# Nanobody mutants against a DUF559 domain-containing protein

The target is a DUF559 domain-containing protein from Enterovirga sp. DB1703.

Target sequence: MTRHEVKVWNWIREVLVPLGFHFRRQVPIGRYVVDFACLKQRLIVELDGEQHGRDPAIEAADRERDRLLSREGYQVLRFTNQDVDRRKIVVLDTILAALRGEWSARNPASPDVRSPYNRAN

Starting nanobody, numbered sequentially along the chain: QVQLQESGGGLVQAGGSLRLSCAGSGRTLSNYFIAWFRQAPGKEREFVSSISPFLGVPVYRDSVKGRFTIARDNAANAVYLQMNSLKPEDTAVYYCAASSDDPGYDYWGQGTQVTVSS

The two are predicted to dock like this:
């Protein structure tokens, strides 16, 4: 696992698992192996390297992978390494909202949790 | 460092209500996951309820869902657990805990006793 995958796994184990959510790492779903999954809630969490947002071919492959996982009933959340390094609480709050069915990138009513200025005191 | 103090515990008859408070000092609670745990004598500590910092997403242990309500009041720098329809099995010491930058729940109050008589 990468350094960032180790961080996110520790956060999930220490903050979300005590709340009753069961995550697994390196989970085979269909023909893909995903970074983290909560199978009961059909949620997948993926970490993308910095280059994922800069390479159209990688982005197209990610969209195809997400489409196929969605047909299996899964929601996919993707975070960059920068998100992990700078925005731990936003990452965790987004994951939790998705576990509760209160957030979706495809749902226009979902709140934008990536901006701390909308939520910070 | 954030400091947490629980209050609102006590003795109540079955079917009654209590409201627990988790007051924060030293830092605002607005950026923390806040969770309530409870521990009865001779048992392991168990999760009760939590509320997330930005979205305010509540989570409840199945056995308290529909009876307990968690709420955040940032102006009072506090989190509350409203406990209705209390049962003797809810008897425990209740702790609030906070998680922020470090993994896990690193900040804990001293606990407040809740006793539900039959």

All structures and effects on binding come from prediction, and none has been measured.

## Serine in place of Phe54

With serine in place of Phe54 in the binder's CDR2, the predicted affinity is essentially unaltered. Neither the mutant nor the starting design settles into a reliable position on the target, so there are no contacts to compare. The starting design remains the reference.

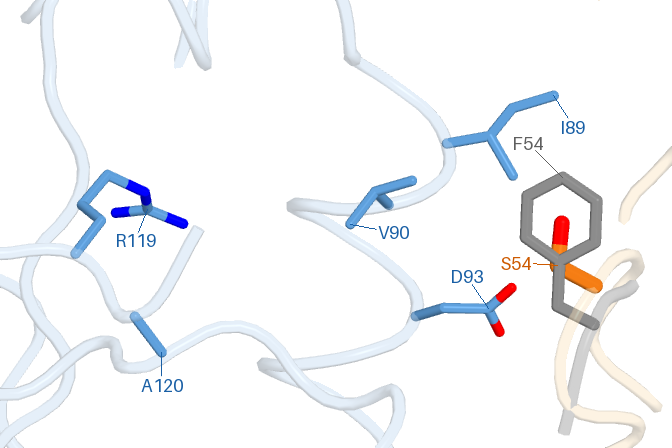
Serine in place of Phe54 near target Ile89, Val90 and Asp93, with the old side chain gray, the new one orange and target residues blue. Dashes in these pictures mark polar contacts in a single prediction; the text follows the consensus of the predictions, so the two can differ.

## Tryptophan in place of Tyr105

For tryptophan in place of Tyr105 in CDR3, the prediction is that binding improves greatly. A well-defined complex now emerges, in which Trp105 lies against target Val15, Pro18 and Leu19 and hydrogen-bonds to the Val15 backbone. The larger indole probably covers this nonpolar helical patch better than tyrosine can, while its NH offers a hydrogen-bond donor. This mutant becomes the reference.

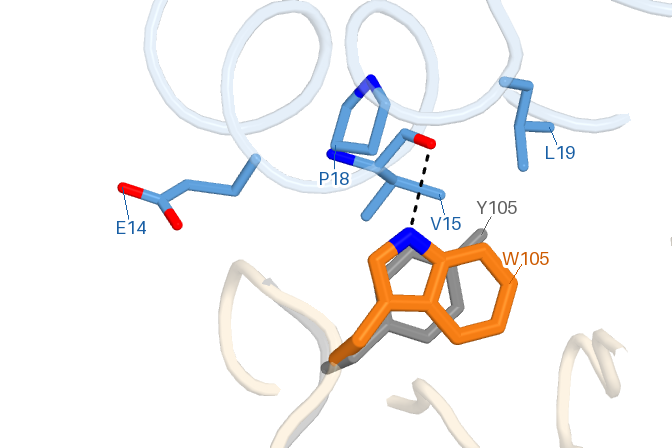
Tryptophan in place of Tyr105, with target Glu14, Val15, Pro18 and Leu19.

## Phenylalanine in place of Val57

With phenylalanine in place of Val57 in CDR2, the binder's modelled hold loosens sharply. Valine nestles against target Leu96, Ala97 and Arg100, whereas the mutant has no dependable binding mode. The ring may be too bulky for a spot so close to the helix. Val57 stays.

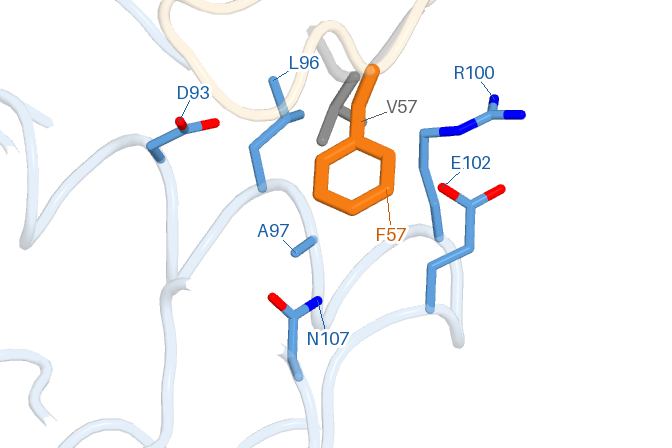
Phenylalanine in place of Val57, with target Leu96, Ala97 and Arg100.

## Glutamine in place of Asp102

Glutamine in place of Asp102 in CDR3 leaves the expected affinity about where it was. Both residues hydrogen-bond to target Lys88 through their backbone, which probably explains why the negative charge is dispensable. The reference is unchanged.

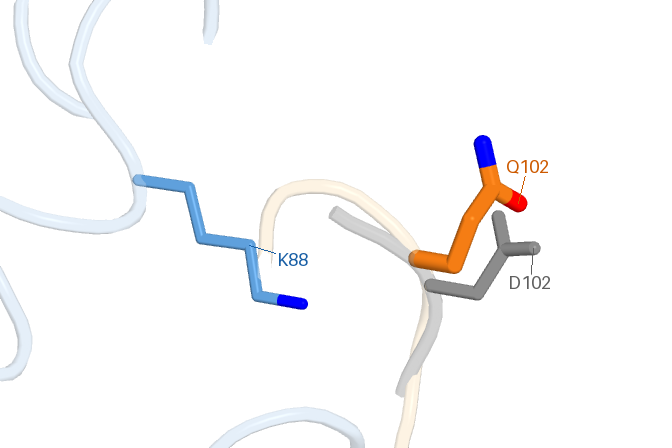
Glutamine in place of Asp102, with target Lys88.

## Leucine in place of Phe33

For leucine in place of Phe33 in CDR1, predicted binding holds steady. Phenylalanine touches target Ile89, Leu92, Asp93 and Leu96, while leucine reaches only Leu96. Binder Ser52 gains contact with target Asp93, but binder Val57 and Val59 lose target Leu96, and binder Asp101 loses its backbone hydrogen bond to target Lys88. These losses do not explain the even outcome, though a smaller hydrophobic residue seems sufficient. Phe33 is retained.

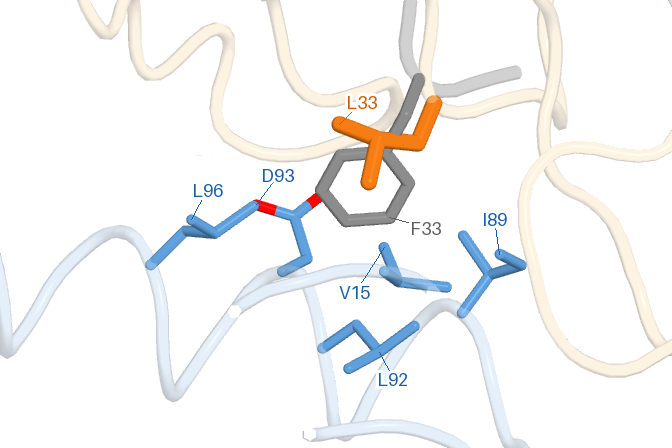
Leucine in place of Phe33, with target Ile89, Leu92, Asp93 and Leu96.

## Tryptophan in place of Pro103

With tryptophan in place of Pro103 in CDR3, the computed grip on the target weakens. Proline rests against target Glu14, whereas tryptophan only grazes Glu14 and Lys88. Binder Trp105 gains a hydrogen bond to the target's Glu14 backbone, but binder Asp102 loses its own to target Lys88. Proline may shape the loop in a way the bulky replacement cannot, and it is kept.

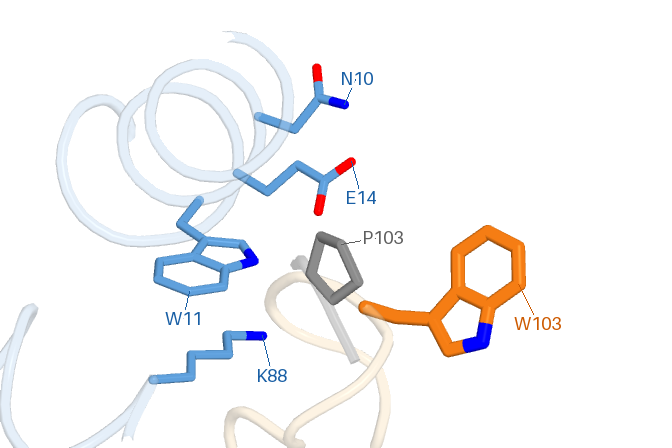
Tryptophan in place of Pro103, with target Glu14 and Lys88.

## Glycine in place of Ser52

Predicted affinity is severely compromised by glycine in place of Ser52 in CDR2. Serine hydrogen-bonds to target Asp93, and the mutant cannot be placed on the target with confidence. Losing a hydroxyl well suited to the carboxylate is a likely cause, perhaps alongside added loop flexibility. The reference keeps Ser52.

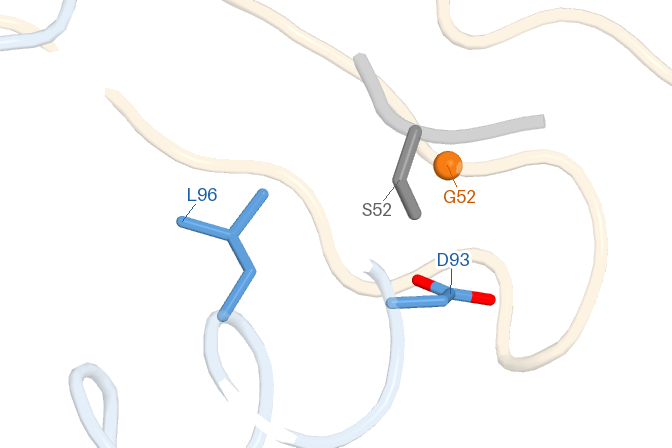
Glycine in place of Ser52, with target Asp93 and Leu96.

## Glycine in place of Leu55

For glycine in place of Leu55 in CDR2, modelled binding deteriorates markedly. Leucine contacts target Asp93 and Val113 and makes a backbone hydrogen bond to Asp93. With glycine, the binder's position becomes uncertain. The nonpolar side chain may both cover the target surface and steady that bond. The mutation is dropped.

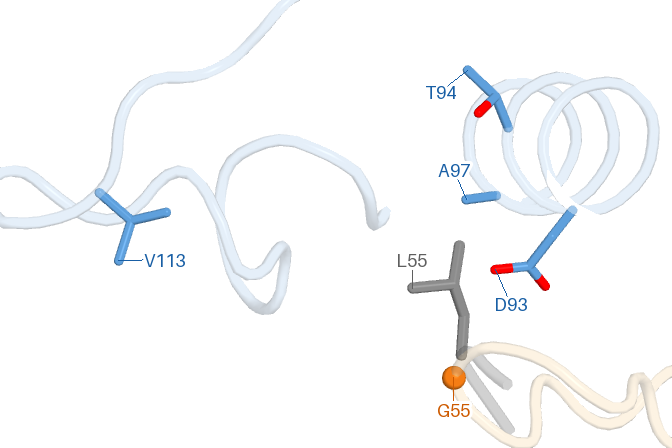
Glycine in place of Leu55, with target Asp93 and Val113.

## Glutamine in place of Phe33

With glutamine in place of Phe33, the binder's predicted hold is far looser. The ring's contacts with target Ile89, Leu92, Asp93 and Leu96 give way to an ill-defined complex. Since the similarly sized leucine is tolerated, the likely problem is a polar amide facing a largely hydrophobic patch. Phe33 stays.

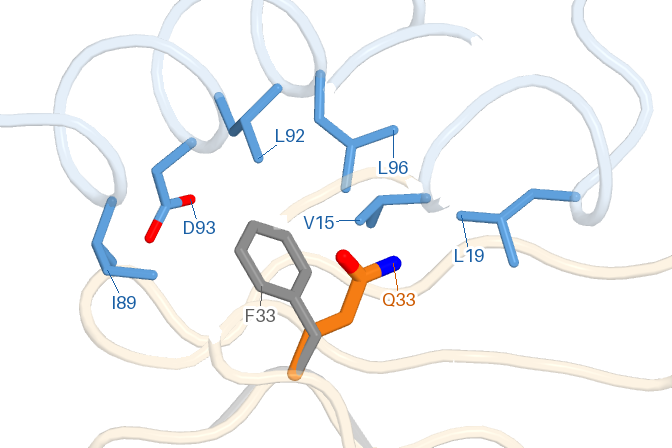
Glutamine in place of Phe33, laid onto the reference's pose, with target Ile89, Leu92, Asp93 and Leu96.

## Aspartate in place of Val57

Expected affinity falls steeply with aspartate in place of Val57. Valine's fit against target Leu96, Ala97 and Arg100 is lost, and no reliable arrangement replaces it, despite the arginine's opposite charge. Burying a carboxylate here is probably costly. Together with the phenylalanine mutant, this suggests a site for a compact, nonpolar residue, and valine is retained.

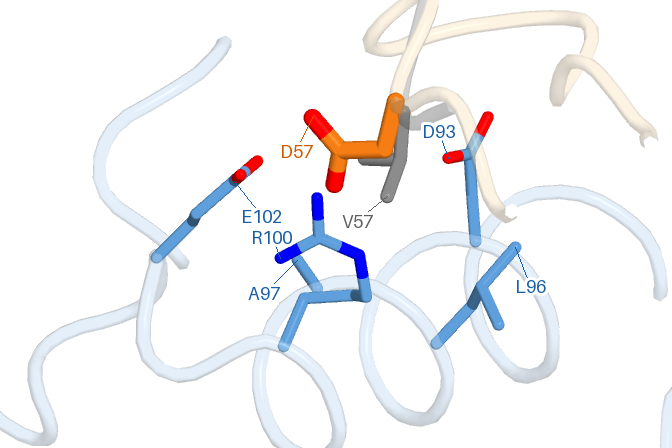
Aspartate in place of Val57, laid onto the reference's pose, with target Leu96, Ala97 and Arg100.

## Arginine in place of Phe54

For arginine in place of Phe54, computed binding stays about level. Phenylalanine leans on target Ile89 and Tyr117, while arginine meets Val90, and both make a backbone hydrogen bond to target Asp93. The preserved bond and arginine's aliphatic stem may make this an even exchange. The reference is unchanged.

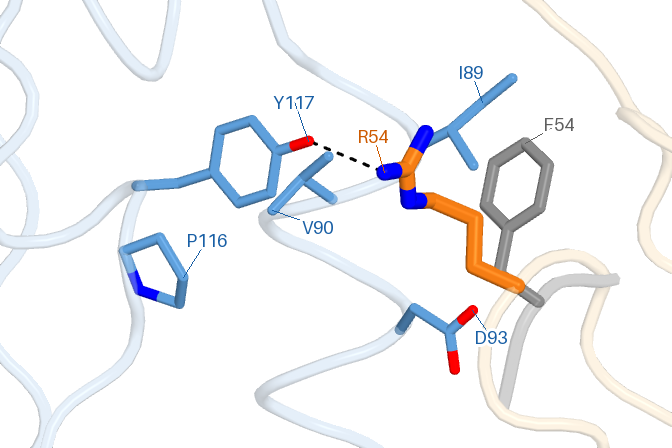
Arginine in place of Phe54, with target Ile89, Val90, Asp93 and Tyr117.

## Leucine in place of Phe54

With leucine in place of Phe54, the modelled hold on the target tightens. Leucine gives up target Tyr117 but touches Ile89, Val90 and Asp93, and keeps the backbone hydrogen bond to Asp93. Its branched side chain seems to fit this helix face better, reaching both Ile89 and Val90 where phenylalanine and arginine each reach only one. This mutant, which also carries Trp105, becomes the reference.

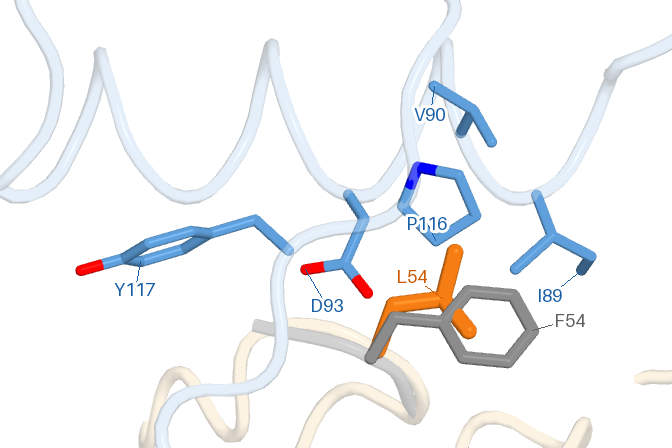
Leucine in place of Phe54, with target Ile89, Val90, Asp93 and Tyr117.

## Glutamate in place of Leu55

Predicted affinity is compromised by glutamate in place of Leu55. Glutamate preserves both the contact and the backbone hydrogen bond with target Asp93, and adds a salt bridge to target Arg114. A negative charge beside Asp93 may cost more than that bridge returns. As with glycine, leucine's nonpolar bulk appears to be missed, and Leu55 stays.

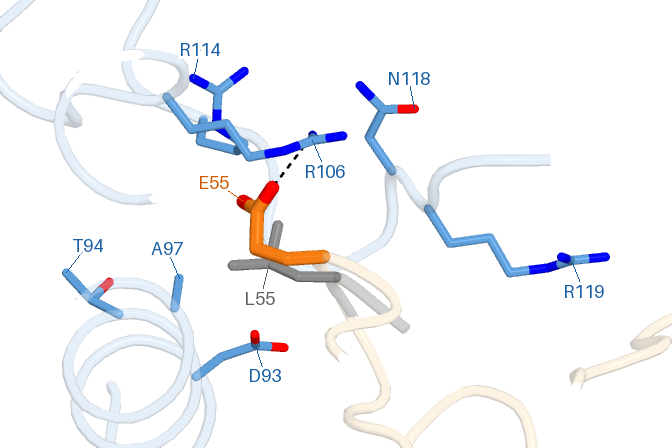
Glutamate in place of Leu55, with target Asp93 and Arg114.

## Threonine in place of Pro58

For threonine in place of Pro58 in CDR2, the prediction is that binding improves. Both residues hydrogen-bond to target Arg100 through their backbone, so the contacts do not explain the gain. Releasing proline's ring constraint may let the segment sit more comfortably. Thr58 joins Leu54 and Trp105 in the new reference.

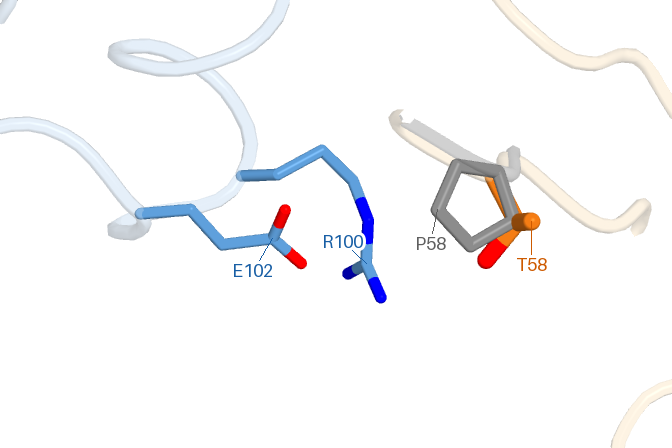
Threonine in place of Pro58, with target Arg100 and Glu102.

## Tyrosine in place of Val59

With tyrosine in place of Val59 in CDR2, the binder's computed hold slackens greatly. Tyrosine keeps valine's contacts with target Phe21, Leu96 and Arg100 and adds hydrogen bonds to the backbone of the latter two. Binder Lys65 also no longer lies near the like charge of target Arg100. These apparently favorable changes do not account for the outcome, although the large ring may crowd the site. Val59 is retained.

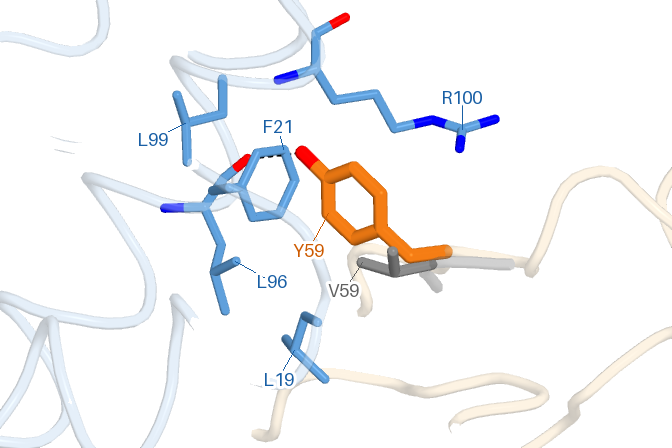
Tyrosine in place of Val59, with target Phe21, Leu96 and Arg100.

## Leucine in place of Ser50

Expected affinity declines with leucine in place of Ser50 in CDR2. Both residues touch target Leu19, so the contacts offer no clear reason. There may simply be little room here, even beside a hydrophobic partner. The reference keeps Ser50.

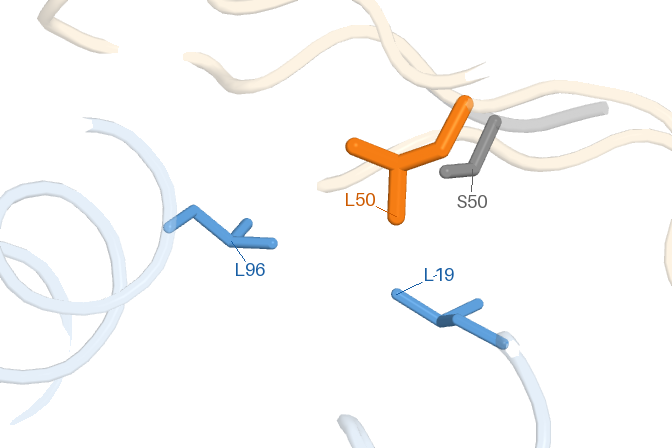
Leucine in place of Ser50, with target Leu19 and Leu96.

## The final design

The best design overall carries tryptophan in place of Tyr105, leucine in place of Phe54 and threonine in place of Pro58. It is predicted to bind far better than the starting nanobody, through a confidently modelled interface.

Final sequence: QVQLQESGGGLVQAGGSLRLSCAGSGRTLSNYFIAWFRQAPGKEREFVSSISPLLGVTVYRDSVKGRFTIARDNAANAVYLQMNSLKPEDTAVYYCAASSDDPGWDYWGQGTQVTVSS

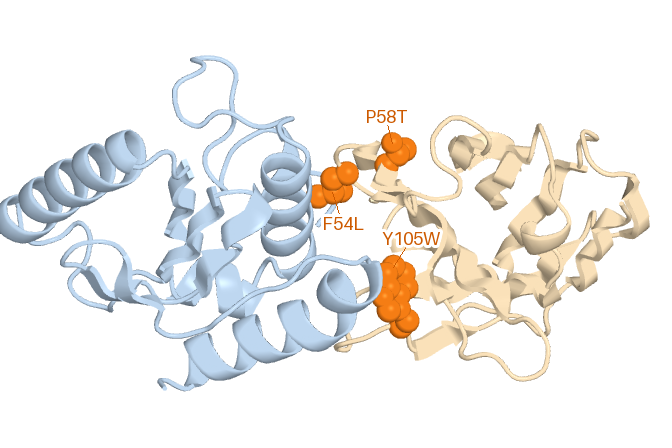
The whole final complex, with the target pale blue, the binder pale orange and the side chains that differ from the start as orange spheres.

## What the predictions favor

The predictions favor a binder that covers two largely nonpolar helical surfaces. On the first, formed by target Val15, Pro18 and Leu19, tryptophan at binder position 105 brings the largest predicted gain. Binder Phe47 and a small residue at 50 also meet target Leu19, and binder Pro103 sits against target Glu14.

Along the second, from target Lys88 to Arg100, the preferred binder residues are phenylalanine or leucine at 33, leucine at 54 and 55, valine at 57 and 59, and threonine over proline at 58. Hydrogen bonds tie binder Ser52 and the backbone of 54 and 55 to target Asp93, the backbone of 58 to target Arg100, and the backbone of 100 to 102 to target Lys88.

The predictions disfavor added bulk at binder positions 50, 57, 59 and 103, glycine at 52 or 55, glutamine at 33, and acidic side chains at 55 or 57. An extra hydrogen bond or salt bridge does not by itself improve predicted binding, and a close nonpolar fit appears to matter more.